An exposed β-strand edge poses a double chemical problem. Its backbone amides and carbonyls need hydrogen-bond partners once water is displaced, and its flanking side chains, some hydrophobic and some charged, need a complementary surface. Such an edge, bordered by helices and loops, formed the site on this target, a DUF4406 domain-containing protein from Candidatus Collierbacteria.

Target sequence: MTQKENIDLSSIEARLAVSETFEDLLEIALYEIAQLPAAPVGIVCGPVTSGGMGNMEENIAHFRRWINKLQSQGGNIFDQMPYEAPMQRIKATPYYDPTRDHLLETFYGTLFRSGLIDVWYFIPGWQDSYGATWEHDLVKSLGGTIIYLDKLTE

Starting minibinder, 74 residues: SLSLAELYEAPRELRRLARERLRAEGLPVPPRSYAEARVSPLDDGTARFDVRVFDAADNELASRTFEIPPEAEQ

Modelled complex:
């Protein structure tokens, strides 16, 4: 039985800090999701590195506000924002190959195909983001449930 | 604000019903279909909740529109 309040965040944070590959991050994410309540699992999609507010820090702040809002309404949301700093660190290593787009396929592609995500919430303006657009196309191809968040409800 | 149950369950249920209807009519059920929901405010403070289901070619299989009263926010 998984309860939202039983997630061992300190273990997850420690593992994130020493992660070396996007595959490592995926394993941590699967571990975290397995501890969520036995309710439909949601994930928020939107601009991070491109599009949106025009810079990553502002995009992450807006992203977190949406995640917090949905969680405050009782949403069972996997919050991927703590994974962003490790992702950027890994991209800065000599092992990273940008010509293969390993982040999207290895982390988000595998996660979305896992069957563990039930609903995808898209932040207004997601169409300006390469990553969010890639994610949207994948979710459509998987037959997912898509919710477009209205900026008037923000 | 809209409840998360309405945001999640309505598109999922409409997708299920659309697939069941196709089966009952003896029509091919697309191997893949996706569902979406969109919220739009109306002039009188109600919210329009549009739920749509599509096949892989983006052909609409079903749709349903709800009007949700303004939240009695304090």
């Amino acid at each position: 039985m998984t309860q939202k309040e039983n997630i061992d965040l300190s273990s997850i944070e420690a593992r994130l800090a020493v992660s070396e590959t996007f595959e490592d991050l995926l394993e941590i994410a699967l571990y975290e999701i397995a501890q969520l309540p036995a309710a439909p699992v949601g994930i928020v999609c939107g601009p991070v590195t491109s599009g949106g507010m025009g810079n990553m820090e502002e995009n992450i702040a807006h992203f977190r506000r949406w995640i917090n809002k949905l969680q405050s309404q009782g949403g069972n949301i996997f919050d991927q924002m703590p994974y962003e700093a490790p992702m950027q660190r890994i991209k800065a290593t000599p092992y990273y190959d940008p010509t293969r787009d390993h982040l999207l396929e290895t982390f988000y592609g595998t996660l979305f195909r896992s069957g563990l995500i039930d609903v995808w919430y898209f932040i207004p303006g997601w169409q300006d983001s390469y990553g969010a657009t890639w994610e949207h196309d994948l979710v459509k191809s998987l037959g997912g449930t898509i919710i477009y968040l209205d900026k008037l409800t923000e | 604000s809209l409840s998360l149950a309405e945001l999640y369950e309505a598109p999922r249920e409409l997708r299920r019903l659309a697939r069941e209807r196709l089966r009952a009519e003896g029509l091919p059920v697309p191997p893949r279909s996706y569902a979406e929901a969109r919220v739009s405010p109306l002039d009188d403070g109600t919210a329009r909740f549009d739920v749509r289901v599509f096949d892989a070619a983006d052909n609409e299989l079903a749709s349903r529109t709800f009007e949700i009263p303004p939240e009695a926010e304090q």

Every structure and outcome below reflects how a structure prediction model saw the interface, and none was measured in a laboratory.

In the starting complex, the binder's first strand paired with the target's edge, Ala35 and Ala37 making backbone hydrogen bonds to target Gly144, Ile146 and Tyr148. The binder's first helix packed alongside. Each variant was compared with the parent sequence, meaning the best design up to that point.

## Variant 1: Tyr34Gln/Val39Arg

On the binder's strand, Tyr34 lay against target Lys140 and Gly143, while Val39 only grazed target Tyr148 and Asp150. The variant scored far below the parent sequence. Gln34 kept the same neighbours, and Arg39 reached target Trp66, formed a salt bridge with Asp150 and made a backbone hydrogen bond to Tyr148. However, the binder shifted, losing hydrogen bonds to target Gly144 and from its own Glu36, along with its Asp58 salt bridge. The new interactions apparently did not make up for the disruption.

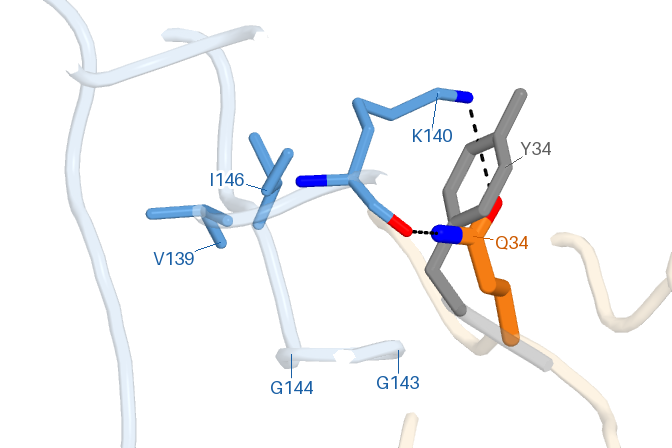
Tyr34Gln near target Lys140, Gly143 and Ile146, with the old side chain gray, the new one orange and target residues blue. Dashes in these pictures mark polar contacts in a single prediction; the text goes by what most predictions agree on, which may be fewer bonds.

## Variant 2: Glu36Arg/Ala37Ile

In mid-strand, binder Glu36 touched target Ile146 and hydrogen-bonded to Tyr148, and binder Ala37 paired with both through its backbone. Predicted binding was sharply reduced, and the binder could not be placed reliably. A positive charge near target Lys140, or extra bulk at the strand pairing, may have been responsible.

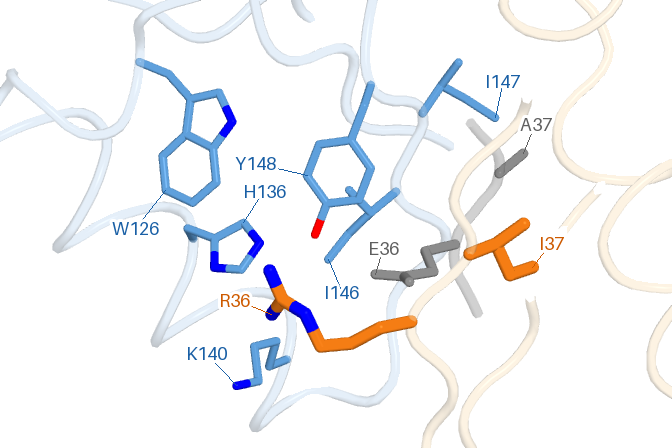
Glu36Arg/Ala37Ile, superimposed on the parent pose, beside target Lys140, Ile146, Ile147 and Tyr148.

## Variant 3: Tyr34His

A smaller, more polar ring replaced the binder tyrosine that covered target Lys140 and Gly143. This variant came out far behind in the prediction. His34 touched the same residues, but the binder's helix lost contact with target Leu70 and Asp118. Glycine leaves its backbone exposed to a flat partner, and tyrosine's broader ring may have covered that surface better.

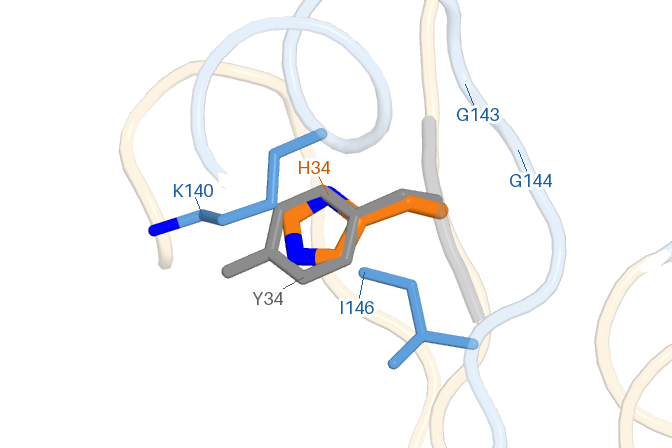
Tyr34His with target Lys140, Gly143, Gly144 and Ile146.

## Variant 4: Arg32Glu/Asp58Leu

Both substitutions fell in binder loops. Arg32 hydrogen-bonded to the backbone of target Ser141 and touched Leu142, while binder Asp58 formed a salt bridge with target Lys140. The pair scored far below the parent sequence, with no dependable docking arrangement. Carbonyls at the end of a target helix would tend to disfavor glutamate, and leucine cannot form a salt bridge, so either change could have contributed.

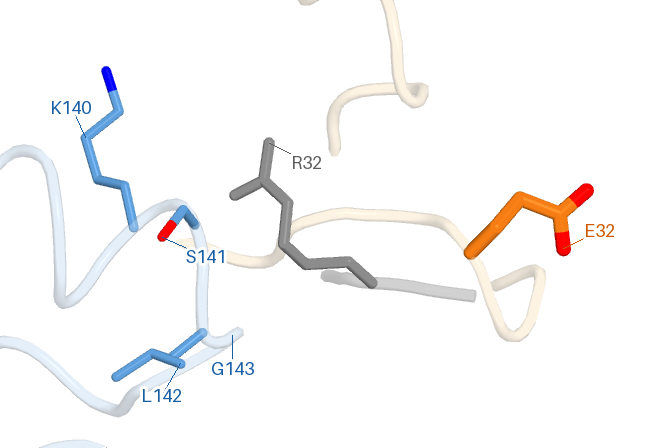
Arg32Glu, overlaid on the parent pose, near target Ser141 and Leu142.

## Variant 5: Glu36Asn

Binder Glu36, the partner of target Ile146 and Tyr148, became a shorter, neutral amide. Predicted binding was greatly reduced, and the binder's position became uncertain. As the only change, it suggested that glutamate's reach, its charge or both mattered here.

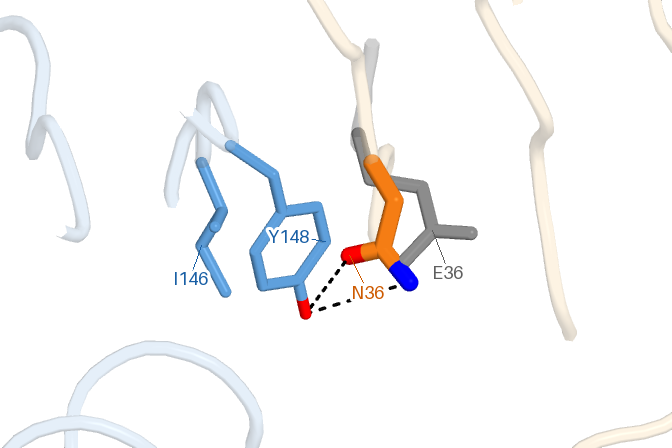
Glu36Asn with target Ile146 and Tyr148.

## Variant 6: Leu4Thr

Near the start of the binder's helix, Leu4 rested against target Leu70, Gln73 and Gly75. Predicted binding was essentially unchanged, and the substitution was not kept. Thr4 still touched target Leu70 and added a hydrogen bond to the Gly75 backbone, while binder Leu7 lost target Ile147. The polar gain may have offset the lost packing.

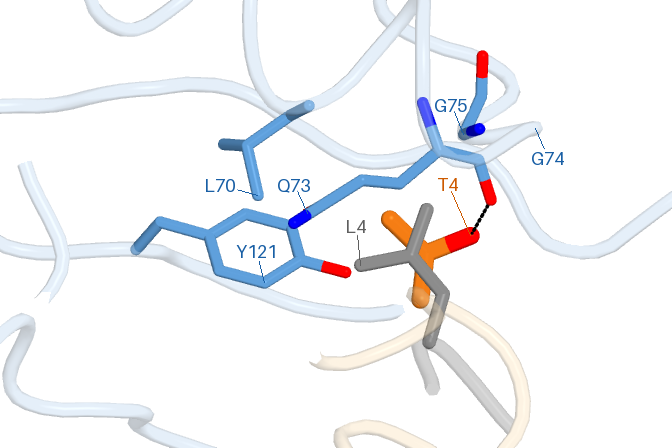
Leu4Thr beside target Leu70, Gln73 and Gly75.

## Variant 7: Pro11Glu/Tyr34Trp

Pro11 in the binder's helix touched target Thr145, and binder Tyr34 covered target Lys140 and Gly143. The variant came out behind in the prediction. Both new residues kept those partners, Trp34 also reached target Ile146, and binder Arg15 gained hydrogen bonds to target Gly144 and Thr145. These contacts did not explain the decline.

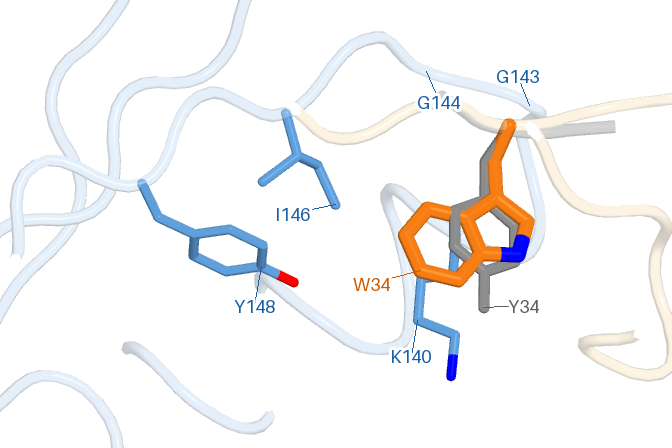
Tyr34Trp with target Lys140, Gly143 and Ile146.

## Variant 8: Arg12Leu

Arg12, also in the binder's helix, made only glancing contact with target Thr145. Its replacement scored far below the parent sequence. Leu12 was equally peripheral, although binder Leu7 lost target Ile147 and binder Leu4 gained target Tyr121. Direct contacts offered little explanation, but the helix may have been seated differently.

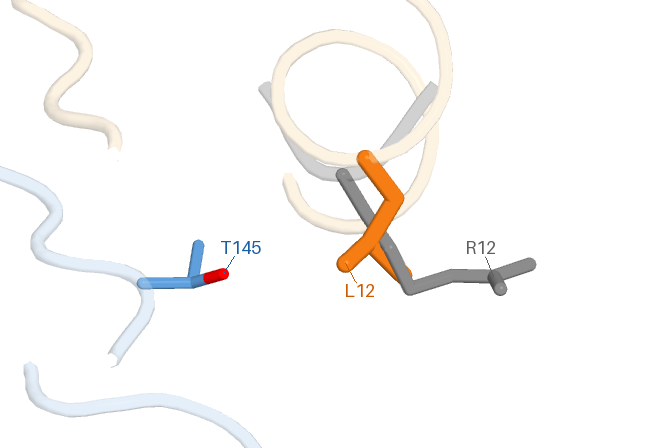
Arg12Leu near target Thr145.

## Variant 9: Glu36Tyr/Asp58Gly

Two binder carboxylates were replaced: Glu36, which met target Ile146 and Tyr148, and Asp58, which paired with target Lys140. The prediction put this variant far behind and gave no trustworthy pose. Removing negative charge near that lysine was a plausible cause, though tyrosine's bulk or glycine's flexibility could also have mattered.

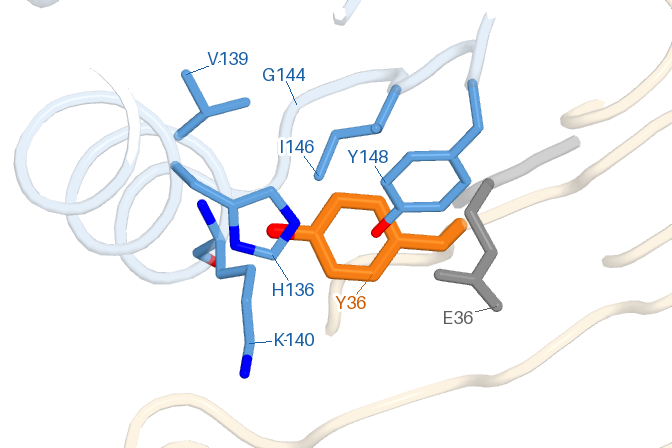
Glu36Tyr, placed on the parent pose, near target Lys140, Ile146 and Tyr148.

## Variant 10: Tyr8Lys/Tyr34Leu

Tyr8 on the binder's helix lay against target Pro40, Asp118 and Val119, and Tyr34 on its strand against target Lys140 and Gly143. With both replaced, predicted binding was much reduced, and no clear binding mode emerged. Aromatic packing was probably lost at both patches, but their contributions could not be separated.

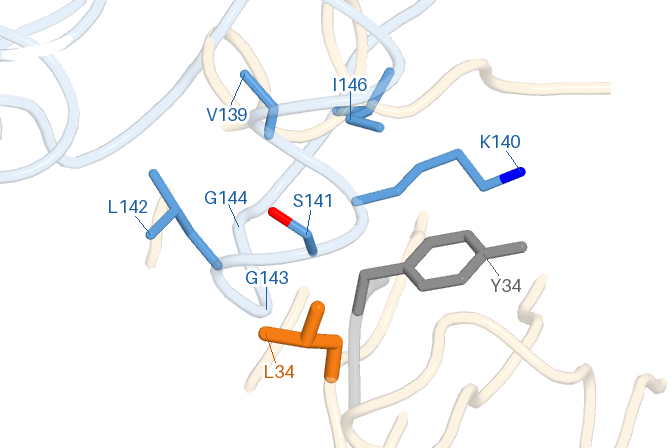
Tyr34Leu, superimposed on the parent pose, beside target Lys140, Gly143 and Ile146.

## Variant 11: Tyr34Met

Flexible methionine replaced the binder ring over target Lys140 and Gly143. The variant scored far below the parent sequence, and its placement was unreliable. Hydrophobicity alone seemed insufficient. Together with the other replacements here, this pointed to a preference for tyrosine's particular size and shape.

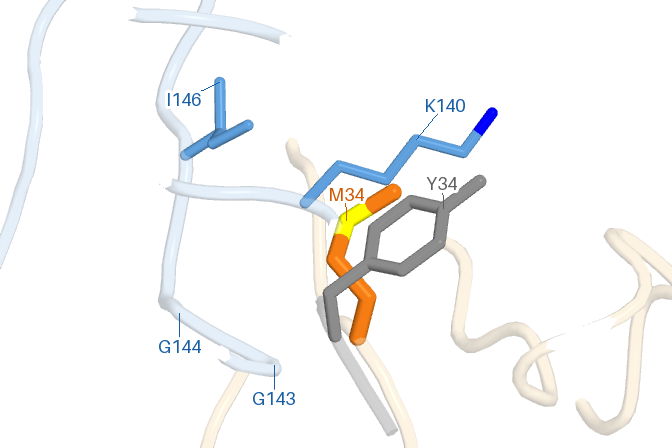
Tyr34Met with target Lys140, Gly143, Gly144 and Ile146.

## Variant 12: Pro41Leu

At the far end of the binder's strand, Pro41 touched target Leu152. Predicted binding was improved, and this variant became the parent sequence. Leu41 kept that contact, binder Arg38 gained a salt bridge to target Asp150 and packing against Lys151, and binder Val39 gained a backbone hydrogen bond to target Tyr148. Releasing proline's backbone constraint probably let the strand settle more closely while preserving a hydrophobic contact.

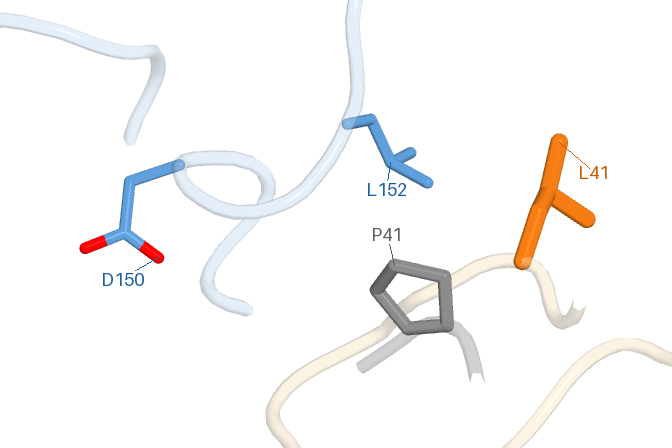
Pro41Leu beside target Asp150 and Leu152.

## Variant 13: Ser1Gly/Val39Pro

Binder Ser1 had no persistent target contact, whereas Val39 now touched target Leu152 and hydrogen-bonded to the Tyr148 backbone. The variant came out ahead in the prediction, and both substitutions joined Pro41Leu in the parent sequence. Pro39, which has no amide hydrogen, gave up the hydrogen bond but nestled against target Ile147 and Leu152. Packing and rigidity may have outweighed that loss, although a contribution from Gly1 could not be excluded.

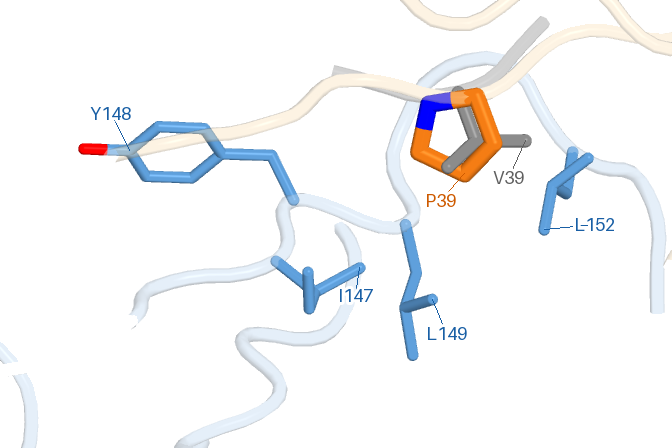
Val39Pro with target Ile147, Tyr148 and Leu152.

## Variant 14: Leu4Pro

In the updated parent sequence, binder Leu4 contacted target Leu70 and Gln73. Proline here scored far below leucine. It touched target Gln73 and Gly75 but not Leu70, and the binder's strand lost its contacts with target Asp150 and Lys151. Since the tolerated threonine had retained Leu70, losing that contact or altering the start of the helix was a likely cause.

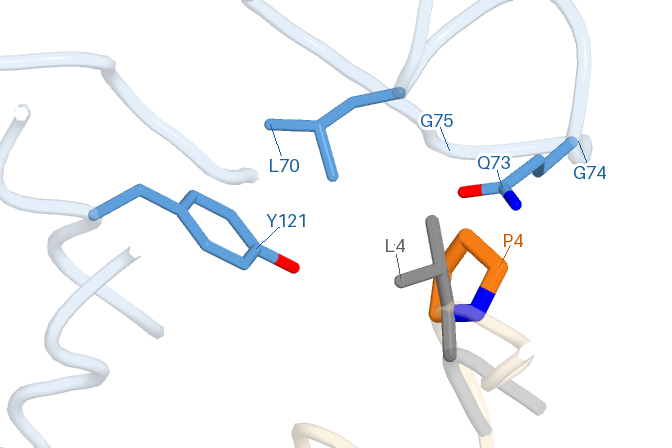
Leu4Pro near target Leu70, Gln73 and Gly75.

## Variant 15: Leu4Pro/Ser40Thr

The same helix substitution was combined with a change at binder Ser40, which touched target Lys151. Predicted binding was greatly reduced. Pro4 again missed target Leu70, Thr40 merely brushed target Asp150 and Leu152, and the binder moved. Proline alone had been enough for a large decline, so threonine's own effect remained unclear.

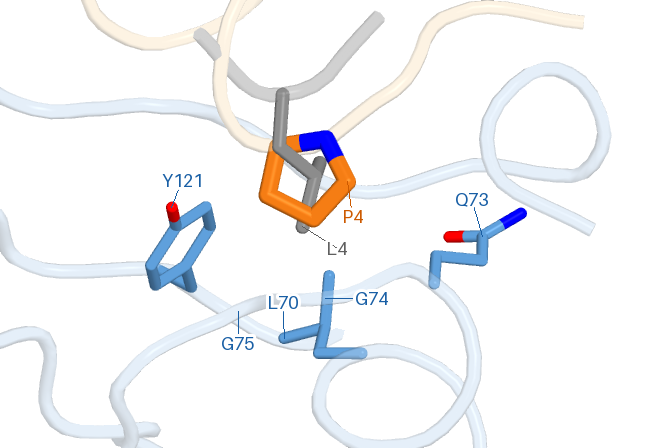
Leu4Pro in the double variant, with target Leu70, Gln73, Gly75 and Tyr121.

## Variant 16: Arg32Lys

Binder Arg32 hydrogen-bonded to the backbone of target Ser141 and leaned on Leu142. Lysine left predicted binding about unchanged and was not carried forward. It made only faint contact with either residue, suggesting that the hydrogen bond was dispensable and that a positive charge near this helix end might suffice.

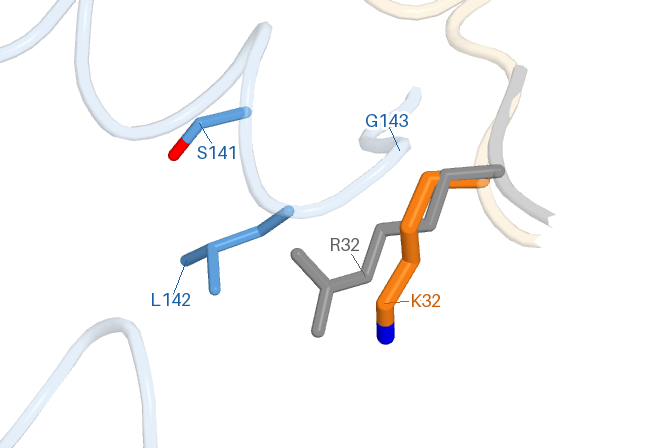
Arg32Lys beside target Ser141, Leu142 and Gly143.

## Variant 17: Tyr8Ser/Ser33Asn

Binder Tyr8 covered target Pro40, Asp118 and Val119, while Ser33, in a binder loop, scarcely reached target Gly143. The variant scored below the parent sequence. Ser8 lost the tyrosine's contacts and only skimmed target Tyr121 and Thr145, and Asn33 stayed marginal. The missing ring was the likelier cause, though it was not tested alone.

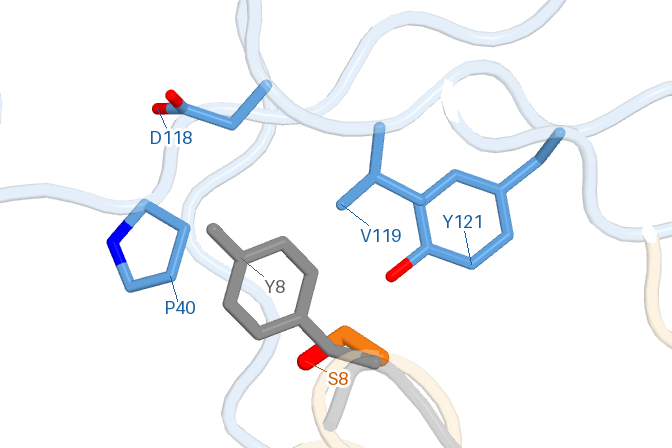
Tyr8Ser with target Pro40, Asp118, Val119 and Tyr121.

## Variant 18: Pro11Val

Valine replaced the proline in the binder's helix that touched target Thr145. The variant finished roughly level in the prediction and was not retained. Val11 kept that contact, while the binder's strand traded some packing and its Arg38 lost the salt bridge to target Asp150. Either compact nonpolar residue seemed adequate here.

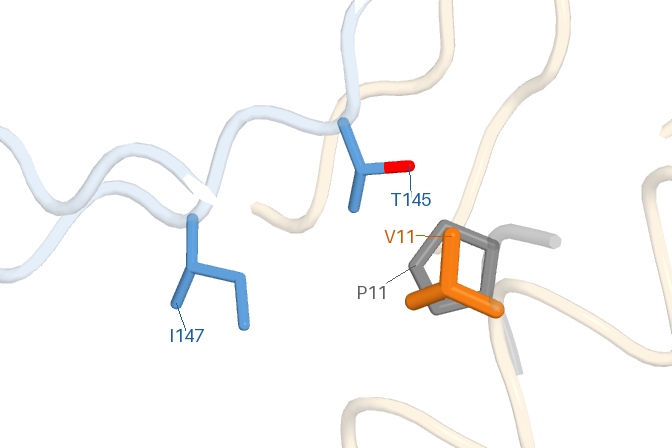
Pro11Val near target Thr145 and Ile147.

## The resulting design

The best design was variant 13, carrying Ser1Gly/Val39Pro/Pro41Leu. It came out far ahead of the starting design in the prediction, with a confidently modelled interface.

Final sequence: GLSLAELYEAPRELRRLARERLRAEGLPVPPRSYAEARPSLLDDGTARFDVRVFDAADNELASRTFEIPPEAEQ

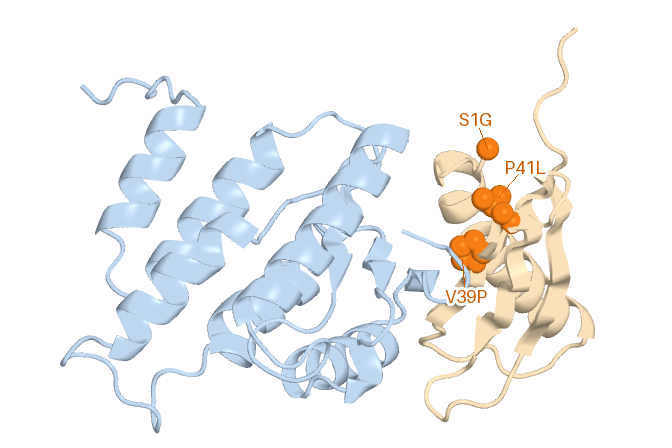
The whole final complex, with the target pale blue, the binder pale orange and the Ser1Gly/Val39Pro/Pro41Leu substitutions as orange spheres.

The predictions favored a binder strand paired to the target's edge through Ala35 and Ala37, with Tyr34 over target Lys140 and Gly143 and Glu36 reaching target Tyr148. Every variant that replaced binder Tyr34 or Glu36 fell behind. The improved designs placed nonpolar Leu41, and then Pro39, against target Leu152, with binder Arg38 beside target Asp150.

On the binder's helix, the predictions favored a residue 4 that reached target Leu70, tyrosine at position 8 and arginine at position 12, while position 11 accepted proline or valine. In its loops, either arginine or lysine served at position 32, and Asp58 opposite target Lys140 seemed worth keeping, though it was never changed alone. The predictions argued against proline at binder position 4, against removing the acidic groups near target Lys140 and Tyr148, and against assuming that extra contacts make a better interface.